# Side-chain edits in a minibinder against a DUF86 domain-containing protein

The target is a DUF86 domain-containing protein: MNQAGDSNQVQRTLKDILDFADEVDQYVIALGESNFHEHRPTEYVAEALLHRIGEAISRLPEDFTAAHPEVSWQKMKSMRNVVAHEYGFIDYHIVWRALSTKLPEDVAAIERILRHGDLSTPASP

Starting binder: SINIIPMLWMDASELLELLPFDELIQILKDGRDEFRRLARETGSKDKKKAFKIFAKFAQEKIKEVREVHRKAQ

The predicted pose of the binder on its target:
């Protein structure tokens, strides 16, 4: 079921996601909610990091993400699109709540996957 | 209209802390309808599939918000 090459790529991708999420914590969350709403460059940093997280998720095998529904993969990935103004006005108070409540939950789930070494995909040759 | 993508990620109970029930339902319906419109209008097969998924998520969130609100009555 596991291929060493596939597991290594999944592991690297999960670590990339955690690195980007750590940057969200360091450069957005740690600076506080007031700074997020009052300092537009911080909002742009959050949008860029969410884009990078979504791109990293798109590199994960579909079999892998389907095997781990405890992580909200598609909903996190959809945050790549938050910057596209064609989808309506962005309410950054809601963005803040999502980042401060849902991202930590998904990060914790990803960390558990890495600790348990459960990197297999069901379709591995 | 409001970009509802972050709301799709959040729990219904958290959204109801931020917005009254009737307003939240209308925002989600408007966003769902916008994603359905975008799905019809795009020439990109990949974008069409994504917009249909987002609209499905919005409809699921509407159901979740209604259920949470009903239980709190």
């Amino acid at each position: 079921m596991n291929q060493a090459g596939d597991s290594n790529q999944v592991q690297r991708t999960l670590k990339d996601i955690l690195d980007f999420a750590d940057e969200v914590d360091q450069y957005v969350i740690a600076l506080g909610e007031s700074n997020f709403h009052e300092h537009r460059p911080t909002e742009y940093v959050a949008e860029a990091l969410l884009h990078r997280i979504g791109e990293a998720i798109s590199r994960l095998p579909e079999d892998f993400t389907a095997a781990h529904p405890e992580v909200s993969w598609q909903k996190m990935k959809s945050m790549r699109n938050v910057v596209a103004h064609e989808y309506g006005f962005i309410d950054y108070h809601i963005v803040w709540r999502a980042l401060s409540t849902k991202l930590p939950e998904d990060v914790a789930a990803i960390e558990r996957i890495l600790r348990h070494g459960d990197l297999s995909t069901p379709a591995s040759p | 209209s409001i970009n509802i993508i972050p709301m799709l990620w959040m729990d219904a109970s958290e959204l109801l802390e931020l917005l009254p029930f009737d307003e939240l339902i209308q925002i989600l319906k408007d966003g769902r309808d916008e994603f359905r419109r975008l799905a019809r209008e795009t020439g990109s097969k990949d974008k069409k599939k994504a917009f249909k998924i987002f609209a499905k998520f919005a409809q699921e969130k509407i159901k979740e918000v209604r259920e949470v609100h009903r239980k709190a009555q």

All structures and binding outcomes here come from computation, not from experiment.

## E17Q and L18Q

The first design puts two glutamines into binder helix 2, E17Q and L18Q, and the predicted effect is strongly negative. In the starting binder, E17 forms a salt bridge with target R97 while L18 rests against the same arginine. The variant cannot be placed reliably on the target. Losing both a charge and a hydrophobic surface beside R97 is a plausible cause, though the edits cannot be separated. The starting binder stays as the baseline.

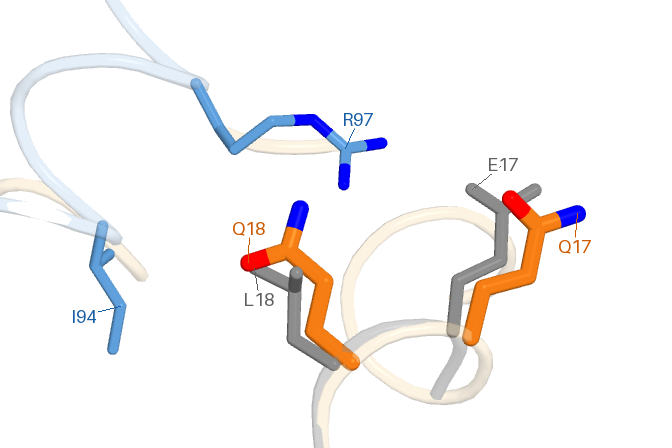
E17Q and L18Q overlaid on the baseline pose, with old side chains gray, new ones orange, and target I94 and R97 blue. Throughout, dashed lines are the polar contacts of just the one model drawn; the text goes by what most predictions agree on, which may be fewer bonds.

## M7I

M7I, in binder helix 1, has a large negative predicted effect. The methionine lies against target I94, whereas the isoleucine design has no dependable binding pose. Hydrophobicity alone seems insufficient here, perhaps because a shorter, branched side chain cannot reproduce methionine's flexible reach.

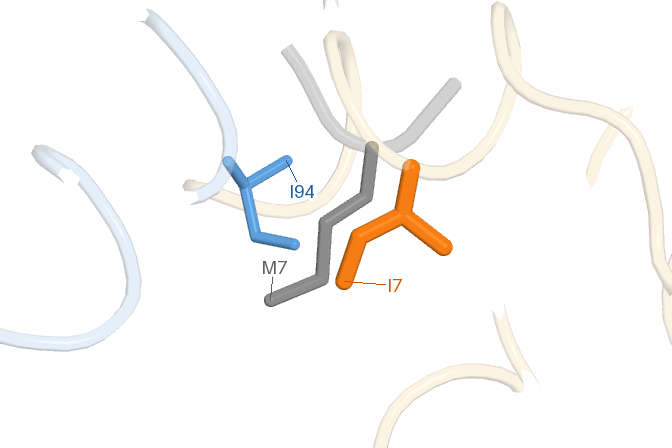
M7I beside target I94.

## L38Y

For L38Y in binder helix 3, the predicted effect is also strongly negative. The leucine only grazes target loop residues E86 and Y87, yet the tyrosine leaves the whole binding mode uncertain. A bulky ring may not fit, but such light contacts do not explain so large a loss.

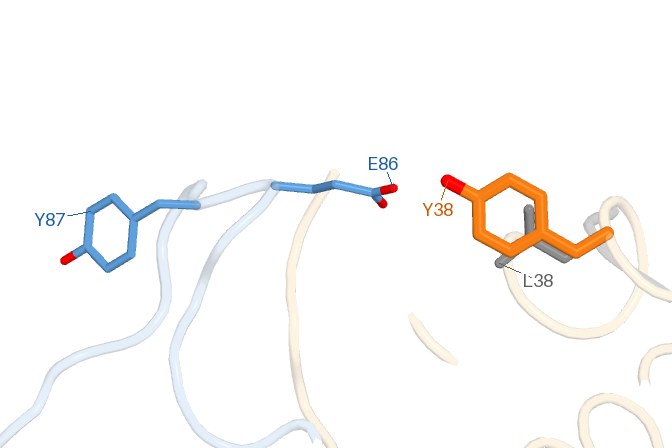
L38Y near target E86 and Y87.

## E14I and E34Q

Pairing E14I in binder helix 2 with E34Q in helix 3 gives a positive predicted effect, and both edits enter the baseline. Binder E14 touches and hydrogen bonds to target T101, while I14 only skims target R97. Binder position 34 stays peripheral, its faint contact with target E86 extending to Y87 and G88. Removing a negative charge near E86 might ease repulsion, but neither edit is tested alone.

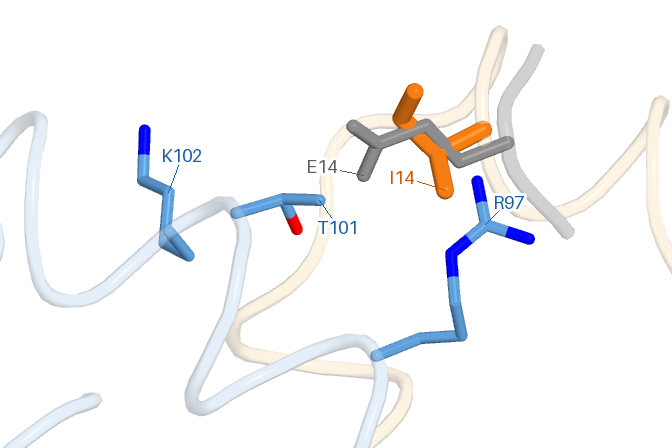
E14I with target R97, T101 and K102.

## A50E

The predicted effect of A50E, in binder helix 4, is positive. Alanine makes no consistent contact with the target, whereas the longer glutamate reaches target N81 and forms a hydrogen bond. A carboxylate is a good acceptor for an asparagine amide, which may account for the gain. The edit is carried forward.

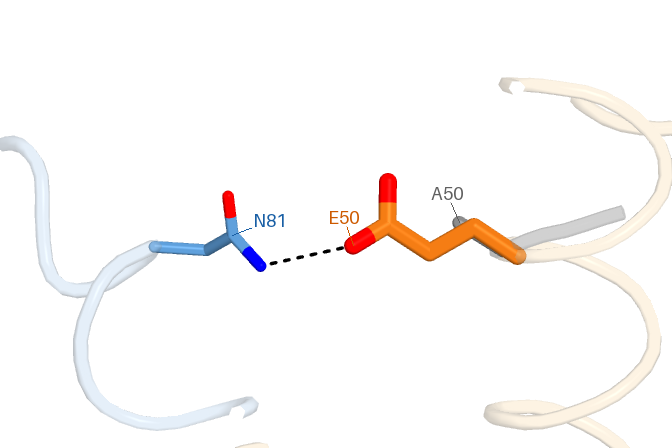
A50E beside target N81.

## M7A

Trimming binder helix 1 with M7A has a negative predicted effect, so methionine stays. Alanine hardly reaches target I94, and although binder L15 now settles against that residue, it apparently does not compensate. Together with M7I, this suggests that the position benefits from a long, unbranched side chain.

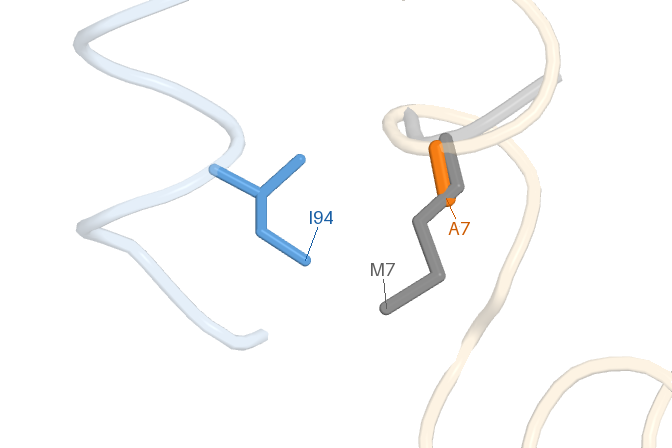
M7A beside target I94.

## I5P and P6V

I5P and P6V shift the proline one place earlier in binder helix 1, with a strongly negative predicted effect. Binder I5 contacts target S78, M79 and Y87; P5 keeps Y87 but trades the others for V82. Binder V6 retains the proline's contacts with target M79 and V95 and adds I94.

Nearby, binder S1 loses its backbone hydrogen bond to target F89, and binder N3 comes away from target Y87 and G88. Because proline restricts the backbone, moving it may misalign the N-terminus. Neither edit is kept.

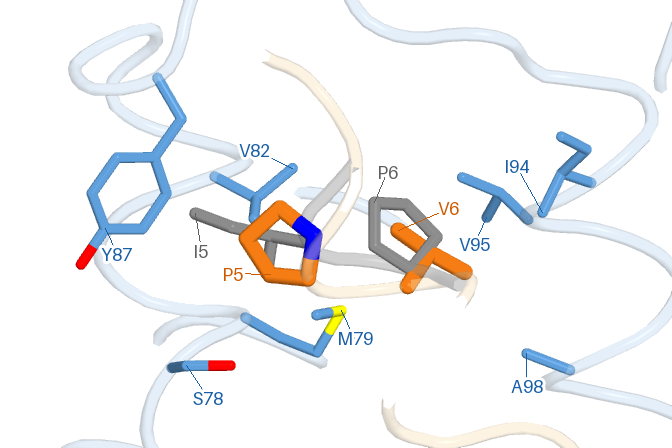
I5P and P6V among target S78, M79, V82, Y87, I94 and V95.

## L8Q and D11H

With L8Q in binder helix 1 and D11H in the following loop, the predicted effect is sharply negative. In the baseline, L8 brushes target K75, and D11 forms a salt bridge with target K102 despite sitting near the like-charged target E105. No trustworthy pose emerges for the variant. Histidine cannot replace that salt bridge, but the polar replacement for leucine could matter as well.

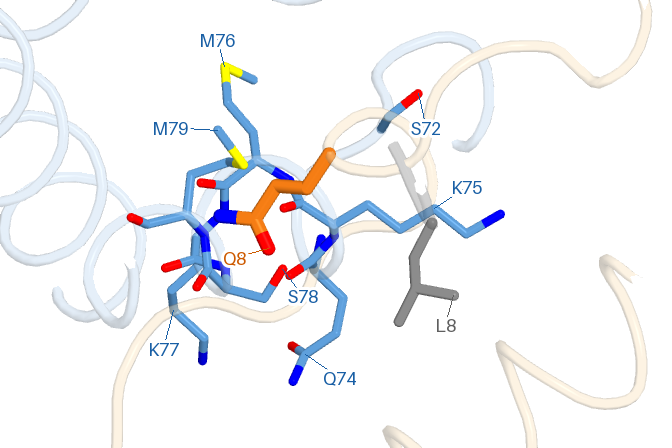
L8Q overlaid on the baseline pose, near target Q74, K75, M76 and S78.

## L8F and F54I

This design combines L8F in binder helix 1 with F54I in helix 4. Its predicted effect is negative. Position 8 remains in slight contact with target K75, while position 54 gives up its packing against target S78 for a glancing contact with N81. Binder I5 also loses target Y87. Two like-charge pairings disappear, binder D11 with target E105 and binder K61 with target K75, but the lost packing may outweigh that relief.

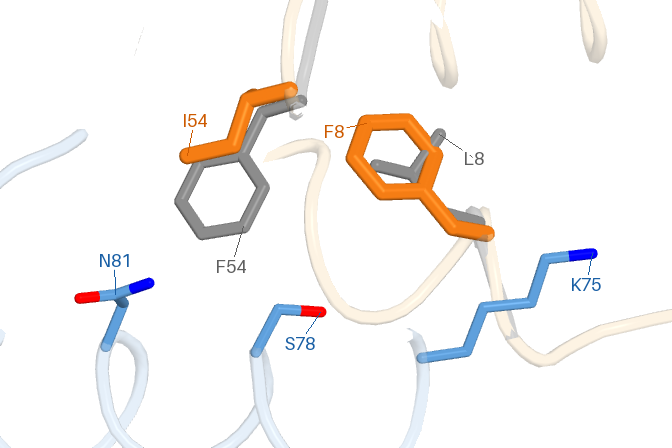
L8F and F54I with target K75, S78 and N81.

## N3I

A strongly negative predicted effect follows from N3I, in the binder's N-terminal loop. Asparagine nestles against target Y87 and G88 and shares a backbone hydrogen bond with F89; isoleucine merely skirts F89 and I90. Binder S1 also loses its bond to target F89, and binder F35 and L38 leave target Y87.

New contacts appear from binder W9, E50 and F54 to target L99, Y87 and Q74, respectively. The pattern suggests that the binder shifts when a branched hydrophobic residue disturbs the close pairing of the two backbones.

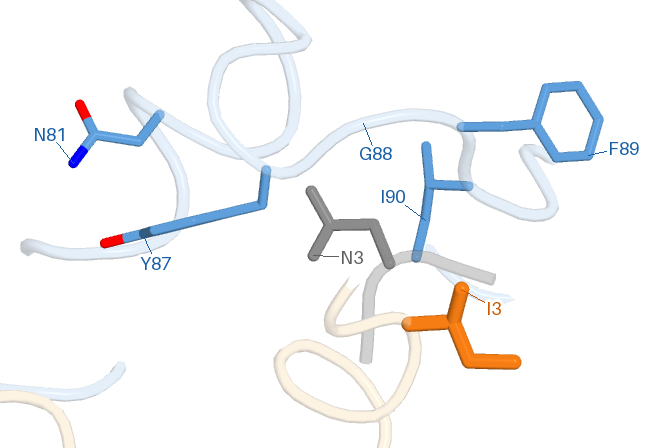
N3I with target N81, Y87, G88, F89 and I90.

## W9Q

W9Q, in binder helix 1, is strongly negative in its predicted effect. The tryptophan sits among target K75, M76, M79, A98, K102 and L103 and hydrogen bonds to D106. With glutamine, the binder has no well-defined placement. Glutamine can donate a hydrogen bond too, so the likelier deficit is the broad ring that fills this largely nonpolar pocket.

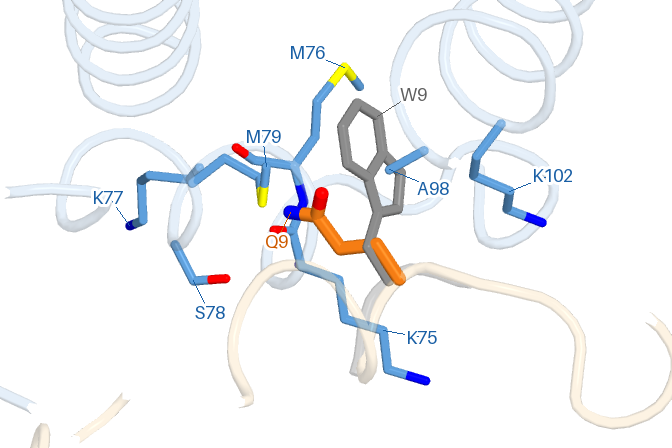
W9Q overlaid on the baseline pose, among target K75, M76, M79, A98 and K102.

## L8Q and F51Y

Here L8Q in binder helix 1 accompanies F51Y in helix 4, and the predicted effect is heavily negative. Baseline L8 lightly meets target K75, and F51 leans on target Y87. The variant's pose is too uncertain to interpret. Both designs containing L8Q fare badly, which casts suspicion on that edit without isolating it.

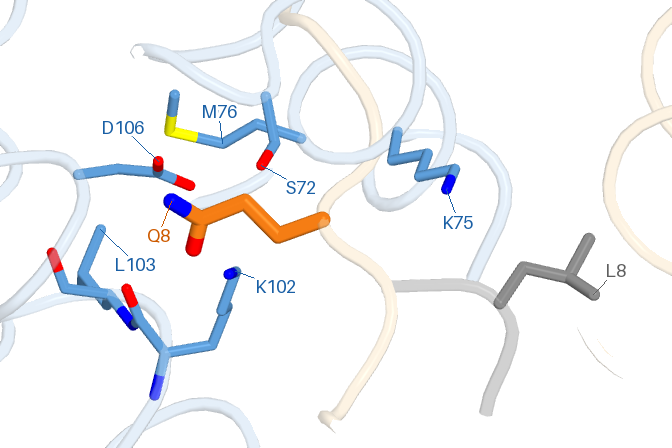
L8Q overlaid on the baseline pose, near target S72, K75, M76 and D106.

## L18E

L18E adds an acid to binder helix 2. The predicted effect is positive, and this design becomes the baseline. Where leucine simply lies against target R97, glutamate keeps that contact, adds a salt bridge to it, contacts target H93 and I94, and hydrogen bonds to H93. Its methylene groups can still pack while its tip complements the arginine, a likely reason for the gain.

Elsewhere, binder W9 reaches target L99, and binder N3 and Q34 hydrogen bond to the target backbone at V82 and E86, respectively.

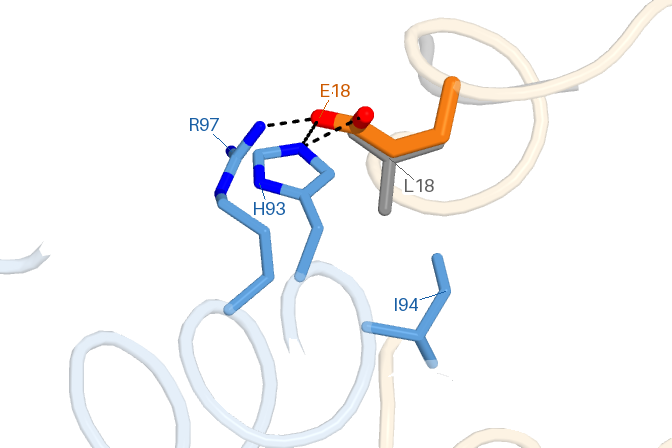
L18E with target H93, I94 and R97.

## L19Y

In the loop after binder helix 2, L19Y has an essentially neutral predicted effect. Leucine has no persistent target contact, while tyrosine hydrogen bonds to target D91 and lies against I94. Binder W9 gains target L50, and binder M10 and D11 gain packing against target K102. However, binder M7 loses target I94, W9 loses target L99, and E18 loses its bond to target H93. The changes may cancel out, and the baseline keeps leucine.

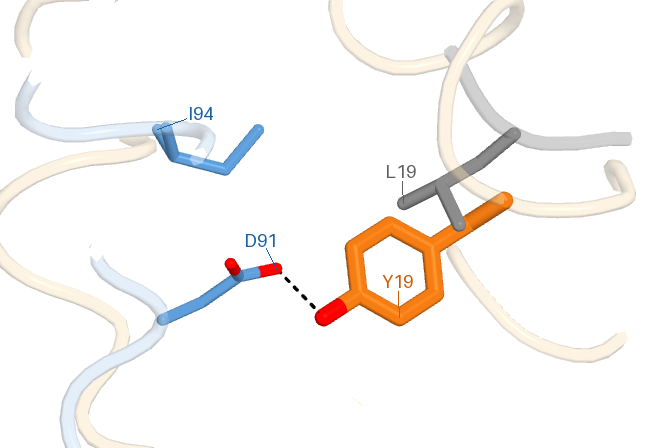
L19Y near target D91 and I94.

## M10V

M10V, in the loop after binder helix 1, has a positive predicted effect and joins the baseline. Valine touches the same target residues as methionine, R97 and A98. Around it, binder N3, W9 and I14 gain packing against target I90, L50 and R97, respectively. The hydrogen bonds to target V82 and H93 go, as does the contact with target L99. A compact side chain may let its neighbours seat better, though this mixed exchange offers no clear explanation.

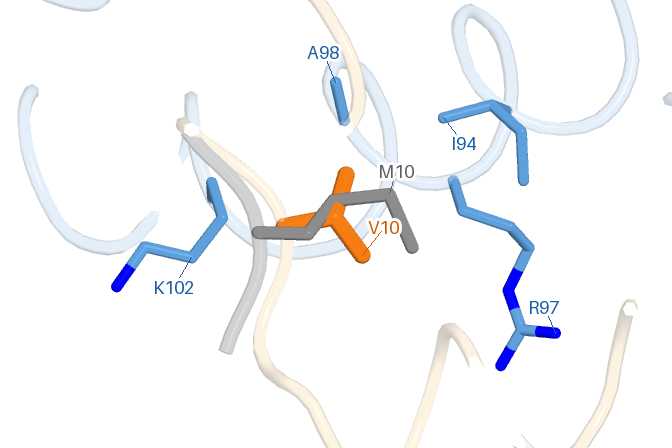
M10V with target I94, R97, A98 and K102.

## W9K

Placing lysine in binder helix 1 with W9K produces a large negative predicted effect. The tryptophan's pocket now includes target L50, and without the ring no convincing complex is modelled. Lysine could in principle pair with target D106, but like glutamine it probably lacks the shape and nonpolar area to fill the site.

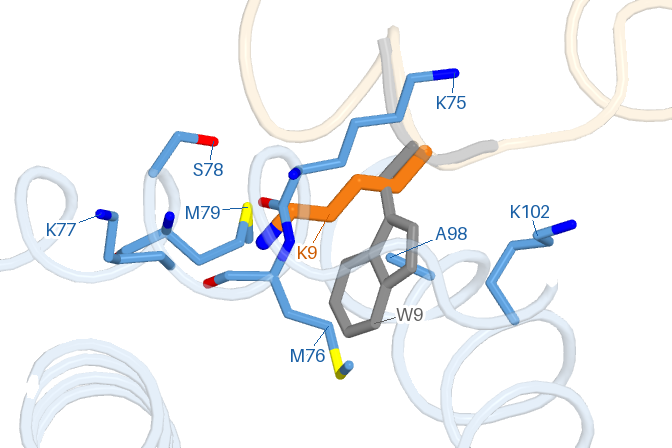
W9K overlaid on the baseline pose, among target K75, M76, M79, A98 and K102.

## F51Y

On its own, F51Y in binder helix 4 leaves the prediction about unchanged and is not adopted. Either ring rests against target Y87, although binder N3 loses its contact with target I90 in the variant. Tolerance of the hydroxyl points further toward L8Q as the problem in the earlier pair, with the caveat that the baseline has since changed.

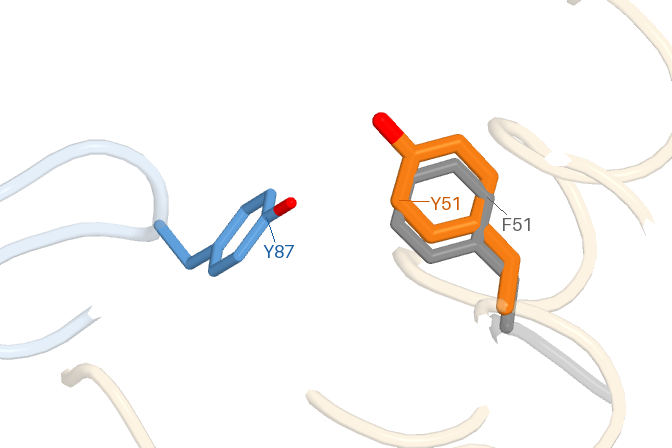
F51Y beside target Y87.

## D11P and E18K

When D11P, in the loop before binder helix 2, is combined with E18K in that helix, the predicted effect is strongly negative. Proline gives up the salt bridge to target K102 and scarcely contacts it. Lysine replaces the salt bridge to target R97 with a nearby like charge. Binder M7 and V10 also lose their packing against target I94 and R97, respectively. Poorer charge matching is a reasonable reading, though proline may also distort the loop.

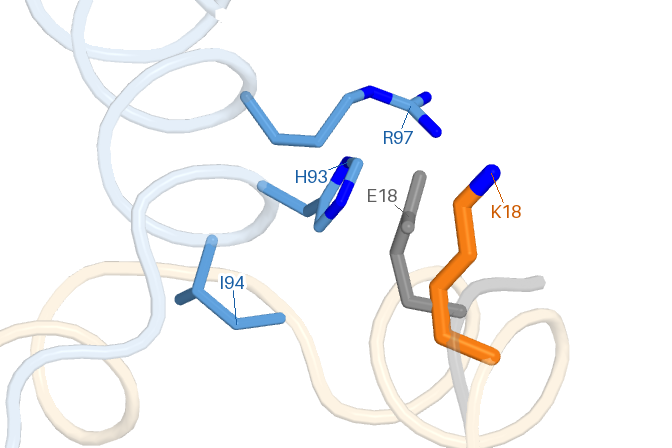
E18K with target H93, I94 and R97.

## Q34R

The predicted effect of Q34R, in binder helix 3, is roughly neutral. Glutamine makes only marginal contact with target Y87, while arginine hydrogen bonds to its backbone. At the rim of an interface, such a bond may only just repay the cost of displacing water and ordering a long side chain. Glutamine stays.

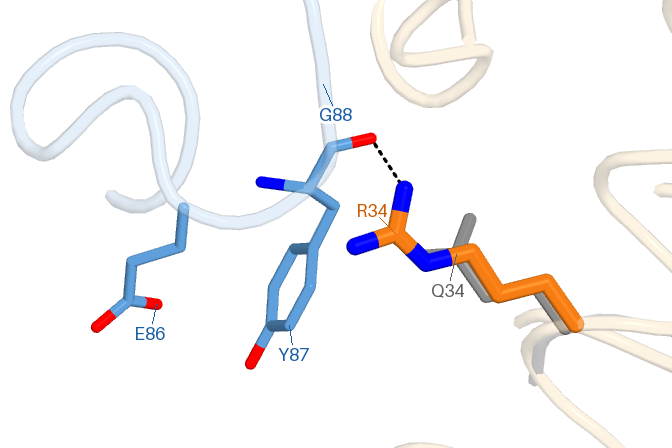
Q34R near target E86, Y87 and G88.

## What the predictions favor against this target

The best design carries M10V, E14I, L18E, E34Q and A50E. Its interface is modelled with confidence, and its predicted binding is far better than that of the start.

Its sequence: SINIIPMLWVDASILLEELPFDELIQILKDGRDQFRRLARETGSKDKKKEFKIFAKFAQEKIKEVREVHRKAQ

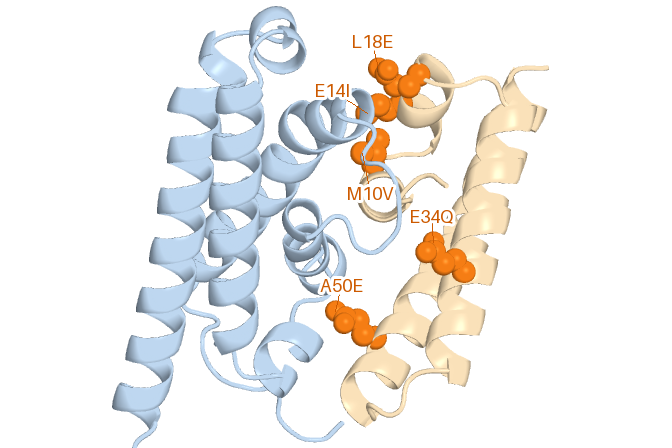
The final complex, with the target pale blue, the binder pale orange and side chains that differ from the start as orange spheres.

The predictions favor an interface built around binder helix 1. Tryptophan at position 9 fills the pocket lined by target L50, M76, M79, A98 and L103 and hydrogen bonds to D106. Nonpolar binder residues surround it: I5, P6, a long and flexible M7, and a compact V10. Ahead of the helix, binder S1 and N3 pair with the backbone of target F89. Binder F35, L38 and F51 gather around target Y87, with tyrosine also tolerated at 51, while binder F54 and F57 cover target S78, Q74 and K75.

Acidic side chains are favored opposite target K102 and R97, supplied by binder D11 for the former and E17 and E18 for the latter. Binder I14 and Q34 are supported only as a pair. Glutamate is also preferred to alanine at binder position 50, although its bond to target N81 does not persist in the final model.

The predictions argue against replacing binder W9 with a flexible polar residue, shortening or branching M7, moving the proline, putting isoleucine at 3 or tyrosine at 38, and probably making L8 polar or removing the acids that face R97 and K102. Lightly contacting residues can still matter, and an extra hydrogen bond, as at binder positions 19 and 34, need not improve predicted binding.